Student: The target is an ABM domain-containing protein from Porticoccaceae, possibly just one domain of it: MIIRLFKAKIHPGKLNSWEEKVEKFSIPWLKEQEGLLEYYPGKPLSDQSRVYSMLSLWESIEVLKKAVGEDWEQVVLLEDEASLVEEASVEHFEFFGAPPAWLDSEA

The starting binder is a nanobody, numbered sequentially rather than by an antibody scheme: DVQLVESGGGLVQPGGSLRLSCAASGDTSGINVMGWYRQAPGKQRELVATIFSKGTTYYADSVKGRFTISRDNAKNTVYLQMNSLRPEDTAVYYCNALDYRGFRFLADYWGQGTLVTVSS

Predicted starting complex, target first:
Amino acid sequence: MIIRLFKAKIHPGKLNSWEEKVEKFSIPWLKEQEGLLEYYPGKPLSDQSRVYSMLSLWESIEVLKKAVGEDWEQVVLLEDEASLVEEASVEHFEFFGAPPAWLDSEA
Amino acid sequence: DVQLVESGGGLVQPGGSLRLSCAASGDTSGINVMGWYRQAPGKQRELVATIFSKGTTYYADSVKGRFTISRDNAKNTVYLQMNSLRPEDTAVYYCNALDYRGFRFLADYWGQGTLVTVSS
Repeated sequence: MIIRLFKAKIHPGKLNSWEEKVEKFSIPWLKEQEGLLEYYPGKPLSDQSRVYSMLSLWESIEVLKKAVGEDWEQVVLLEDEASLVEEASVEHFEFFGAPPAWLDSEA
Repeated sequence: DVQLVESGGGLVQPGGSLRLSCAASGDTSGINVMGWYRQAPGKQRELVATIFSKGTTYYADSVKGRFTISRDNAKNTVYLQMNSLRPEDTAVYYCNALDYRGFRFLADYWGQGTLVTVSS
């Protein structure tokens, strides 16, 4: 299982626009992806940080590549997203430890 | 490249119905989101409805319960069924198609628009 951590720092004054984009596009798209196990959208605890996250859990690198493309390890922002985002990062981790019981019930 | 052709616009009385169609042609292999936007005179273009490749939908609050988006994958066509039409639905309706991959648009295509007028 693969953990994907996406983080984006949003330009001042663009926070509501970013939240709308996550709700209207990112979450509906995630729900359609084969091999997505879980997703957890995060917003900053303080507006001063302006950093949002998307933590997702995937069955394998293969399914992740199928969803986001062959450049899955890179941050790729489109023109519309780049106008909202000051900076972004993506990191990947192998799931370490025993699976939670709720993952076993979905297998 | 992708071409989008809208049809089905016209004049209708309040409470009436229309069905818009948007046919996609060309290299549609990456297109996974299609939808409808509208623009009334003097207003900004606004999202009406979207449909994702596996049938997940989104609707603007102003059209929920009255409009239905659907997709015919064999024809690469999306439809907007508009029921209980109101004068405030009067706008040019634009079809949109996207290659969307989580925070990444590979492509963004627009149709020419079709006029919907709701008037007595």

Where does it sit?

Tutor: Mainly against a helical stretch that includes target F25, W29 and E32, and a loop around target L78. All structures and binding effects here are computed predictions, not measurements.

Student: Round one makes F52->H in CDR2 and F103->L in CDR3. Binder F52 touches target F25, P28, W29 and E32, while F103 touches target F6, W18, V22, S26 and M54. What happens?

Tutor: The variant ranks lower and has no reliable placement. Both replacements shrink hydrophobic side chains, but their effects cannot be separated.

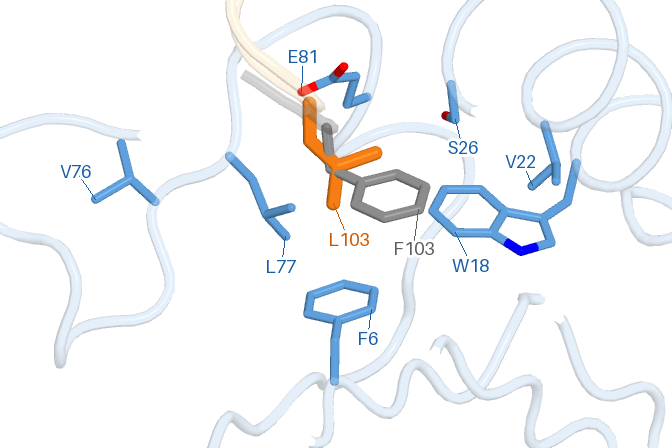
F103->L near target F6, W18 and V22, with the old side chain gray, the new one orange and target residues blue. The close-ups each come from a single predicted structure, whose polar contacts are dashed; the text goes by what most predictions agree on, which may be fewer bonds.

Student: What about Y100->G in CDR3 with F103->M? Besides F103's patch, this involves Y100's contact with target F25 and its hydrogen bonds to S26 and W29.

Tutor: Computed binding goes down, again without a trustworthy pose. Losing either aromatic ring could be responsible.

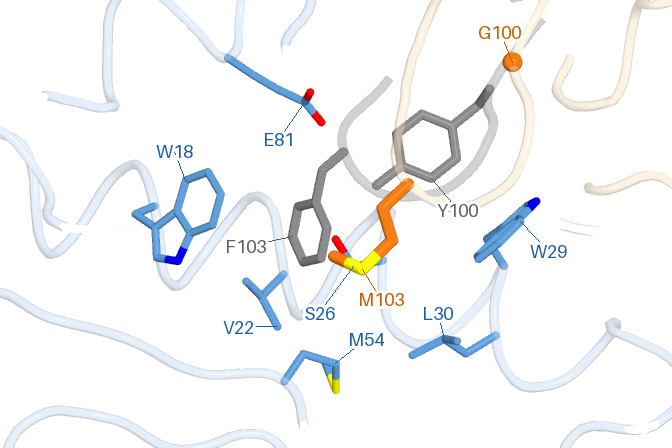
Y100->G and F103->M, overlaid on the earlier pose, near target W18, S26 and W29.

Student: And F105->L, where the CDR3 ring rests against target L78?

Tutor: The ranking is essentially unchanged, so the start remains the running best. Leucine keeps L78, reaches target D80 and makes a backbone hydrogen bond to E81. The ring seems dispensable here.

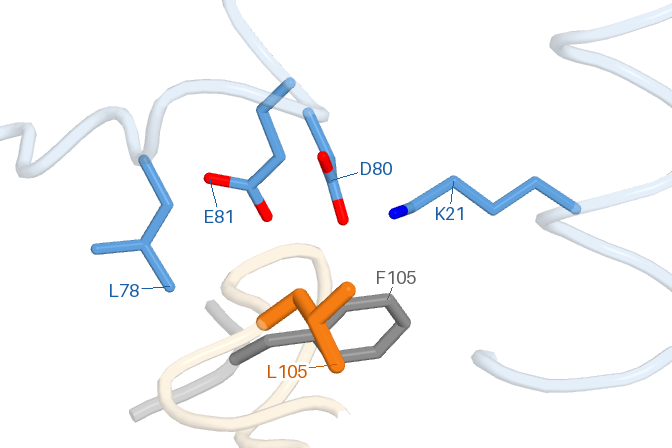
F105->L beside target L78, D80 and E81.

Student: Next come F52->W and Y100->F, both at residues touching target F25 and W29.

Tutor: The pair is expected to enhance affinity greatly and becomes the running best. W52 keeps the same partners, perhaps covering them more fully. F100 loses the hydrogen bond to target S26 but reaches K21, while the backbones of binder G102 and F103 bond to S26 and K21 respectively. Binder F105 leaves L78, and R101 moves from target V68 to W29. Neither replacement alone can take the credit.

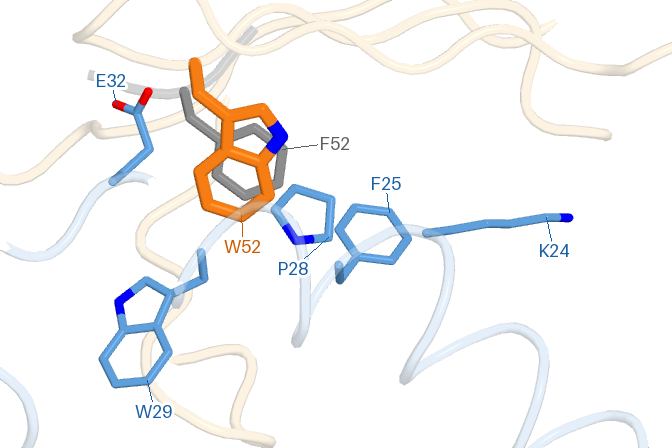
F52->W among target F25, P28, W29 and E32.

Student: What does W52->Y do at that patch of target F25, P28, W29 and E32?

Tutor: It ranks far lower, with no dependable pose. Tryptophan's broad surface probably suits the patch better than a smaller ring bearing a hydroxyl.

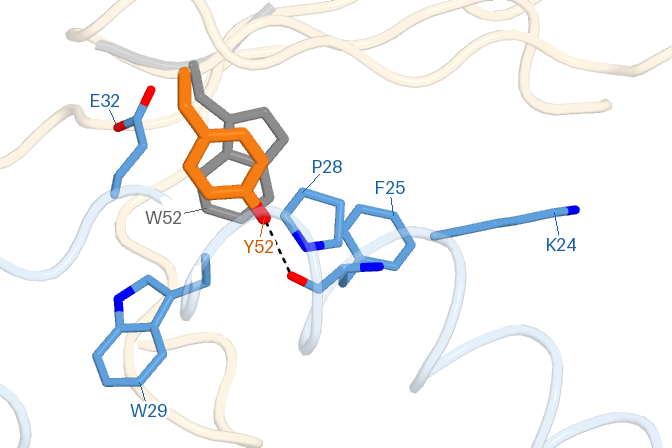
W52->Y near target F25, P28 and W29.

Student: Consider T56->F in CDR2 with G102->L in CDR3. T56 touches target P28 and hydrogen-bonds to E32, and G102's backbone bonds to S26.

Tutor: The calculation strongly disfavors them and cannot place the binder with confidence. Added bulk may disrupt either hydrogen-bonding site.

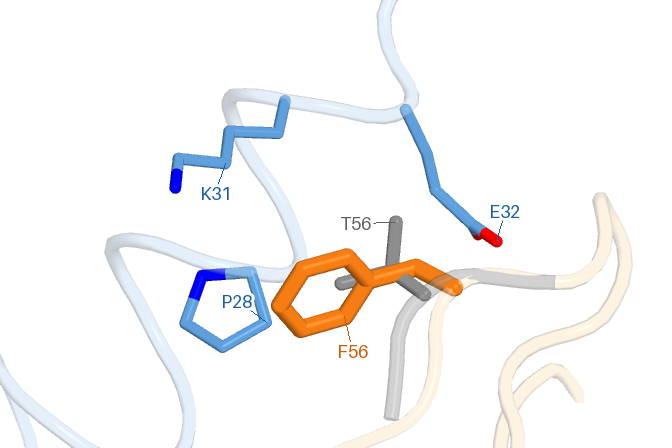
T56->F near target P28, K31 and E32.

Student: How about F100->W with F103->V? F100 meets target K21, F25, S26 and W29, and F103 meets F6, W18, V22, S26 and M54 and bonds to K21.

Tutor: That design is much less likely to bind, by the model. W100 loses S26, and V103 retains only F6 and W18. Valine may underfill its patch, though tryptophan could also distort the loop.

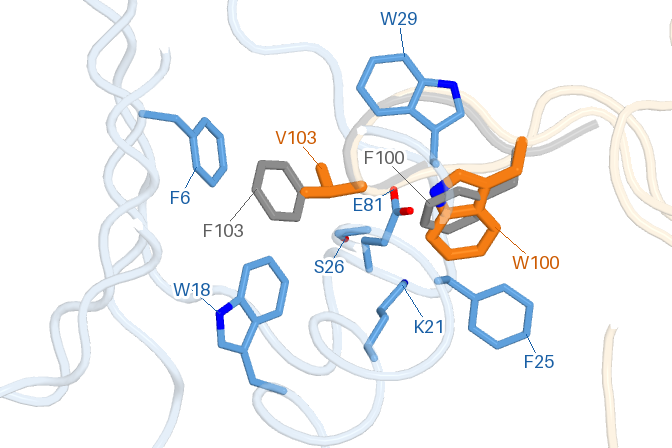
F100->W and F103->V near target F6, W18, F25 and W29.

Student: And G102->K, at the backbone bond to target S26?

Tutor: Computed binding drops sharply. Lysine touches S26 and W29, but that bond disappears, as does the salt bridge from binder K54 to target E34. The loop may need glycine's small size or backbone freedom.

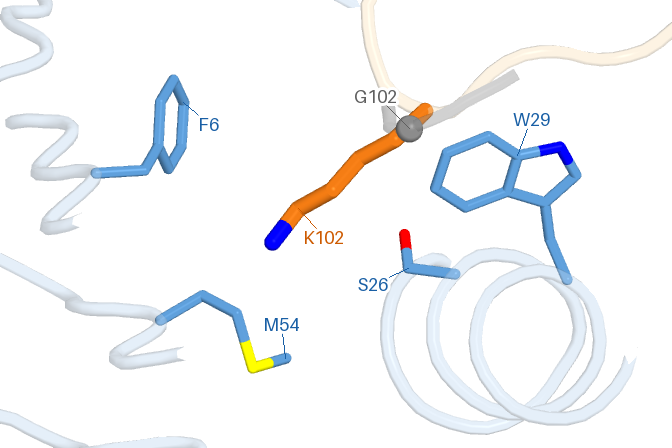
G102->K near target S26 and W29.

Student: Binder T28, in CDR1, has no steady contact with the target. What comes of T28->I?

Tutor: It ranks higher and is carried into the running best. Isoleucine makes no lasting contact either, so the contacts don't explain the gain.

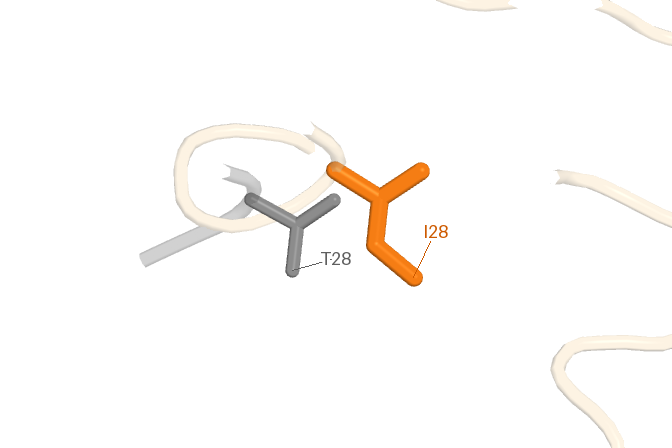
T28->I, with no target residue close enough to draw.

Student: Now R104->H, in CDR3, where arginine currently lies against target L78?

Tutor: The calculation favors it, and it joins the running best. Histidine keeps L78 and hydrogen-bonds to target E81, while binder F103 gains target L77. A compact polar ring may fit this loop better than a long, flexible chain.

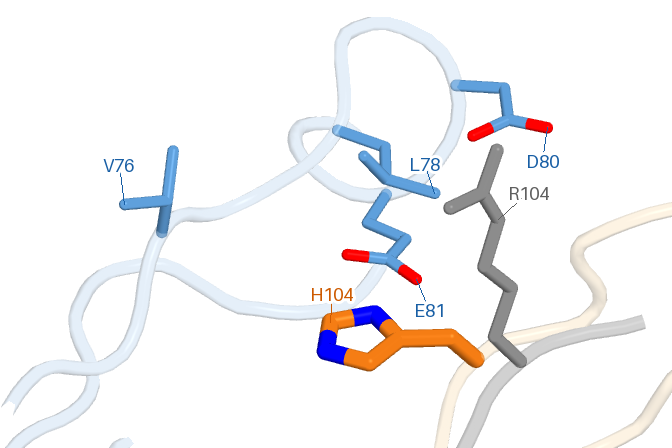
R104->H near target L78, D80 and E81.

Student: What of F100->I, given that ring's contacts with target K21, F25, S26 and W29?

Tutor: It is expected to reduce affinity. Isoleucine holds F25 and W29 but loses K21 and S26, and binder R101's new hydrogen bond to target V68 doesn't compensate. Phenylalanine's flat ring probably spans this surface better.

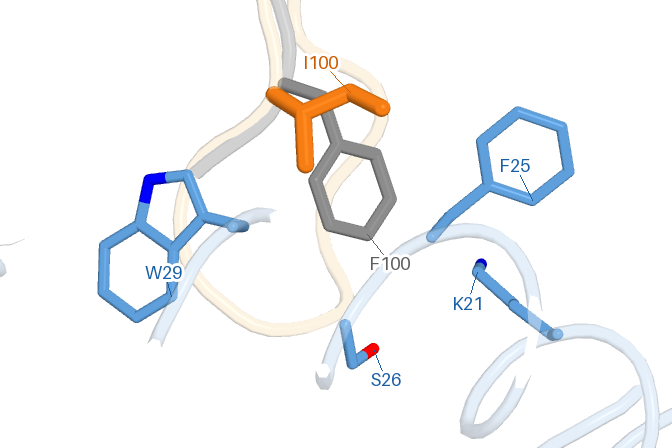
F100->I near target K21, F25, S26 and W29.

Student: Take T56->Y. Threonine now touches target P28 and K31 and bonds to E32.

Tutor: This one ranks lower. Tyrosine keeps only P28, although binder S53 gains a hydrogen bond to E32. Threonine's small size and hydroxyl seem better matched to that glutamate.

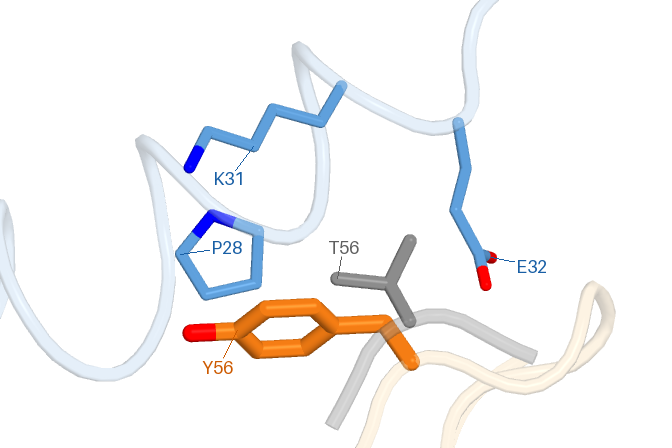
T56->Y near target P28, K31 and E32.

Student: Then F100->W with F105->Y? Both rings now touch target K21 and F25, and F100 also meets S26 and W29.

Tutor: Computed binding falls steeply. W100 again loses S26, and Y105 leaves K21 and F25, only grazing target L78 and D80. Tryptophan may be oversized at position 100, but neither pairing isolates it.

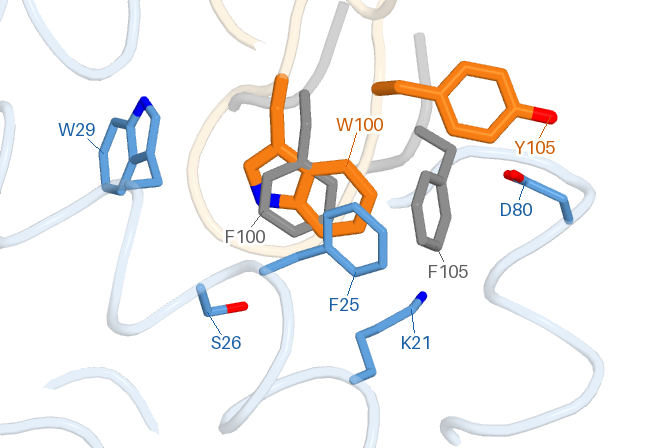
F100->W and F105->Y near target K21, F25, W29 and D80.

Student: How does Y58->F fare, where the CDR2 tyrosine leans on target K24?

Tutor: It ranks about level, and the running best keeps tyrosine. Phenylalanine preserves the contact, suggesting that the hydroxyl adds little.

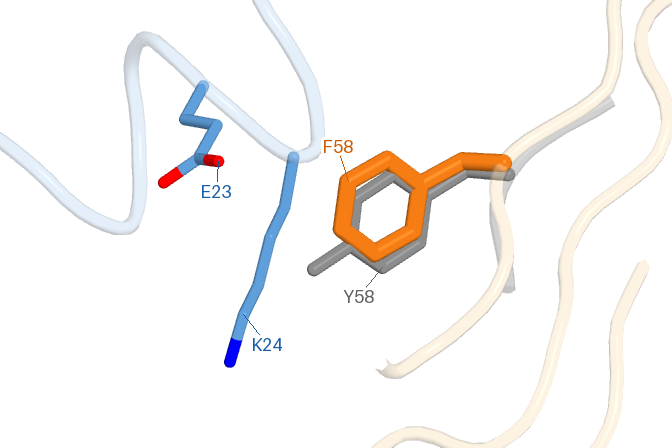
Y58->F beside target E23 and K24.

Student: And T56->W, at the threonine meeting target P28, K31 and E32?

Tutor: The binder becomes far less likely to bind, by the model. Only K31 stays in contact. As with tyrosine, a bulky ring apparently cannot maintain this position's bonds to E32.

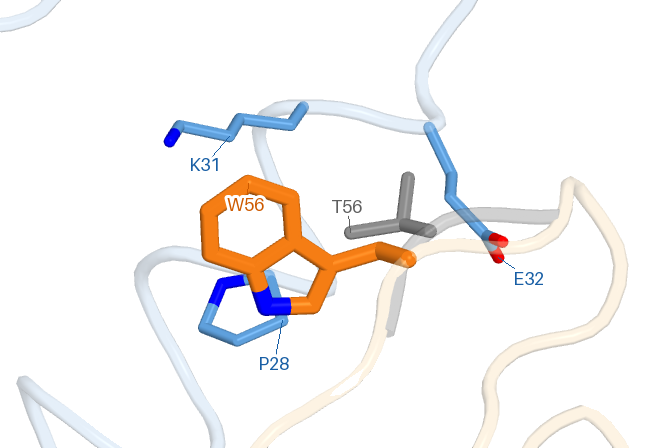
T56->W near target P28, K31 and E32.

Student: What about G102->R, replacing the glycine bonded to target S26?

Tutor: It is heavily disfavored by the calculation. Arginine reaches target W29 and V68, but the S26 bond goes, and binder F103 loses target V75. As with lysine, a long side chain probably displaces the loop.

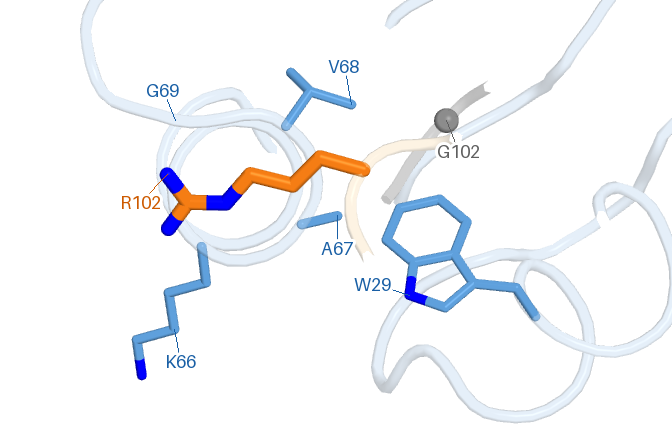
G102->R near target W29, A67 and V68.

Student: Which design is best overall?

Tutor: The one carrying T28->I, F52->W, Y100->F and R104->H. It ranks far above the start, with a confidently predicted interface: DVQLVESGGGLVQPGGSLRLSCAASGDISGINVMGWYRQAPGKQRELVATIWSKGTTYYADSVKGRFTISRDNAKNTVYLQMNSLRPEDTAVYYCNALDFRGFHFLADYWGQGTLVTVSS

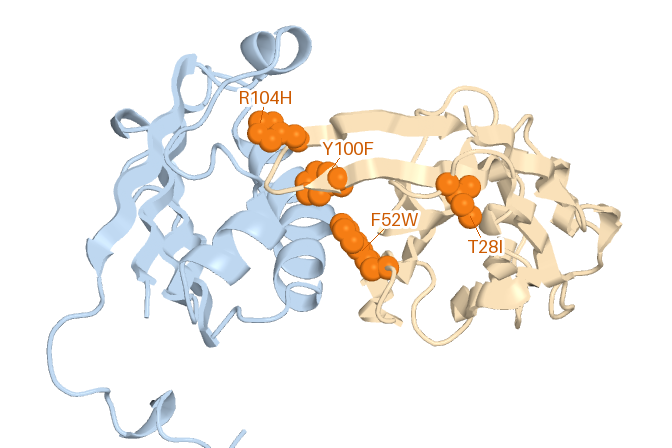
The final complex, with the target pale blue, the binder pale orange and side chains differing from the start as orange spheres.

Student: So what does this target want from a binder?

Tutor: The predictions favor aromatic cover over target F25 and W29, from tryptophan at binder position 52 and phenylalanine at 100. They favor small, polar threonine at 56 beside target E32, glycine at 102 against S26, and histidine at 104 by L78 and E81. Phenylalanine at 103 covers target F6 and W18, though its replacements come only in pairs. Isoleucine at binder 28 helps for unexplained reasons, and 58 accepts either tyrosine or phenylalanine. The calculations advise against tyrosine at 52, isoleucine at 100, bulky rings at 56 and long side chains at 102.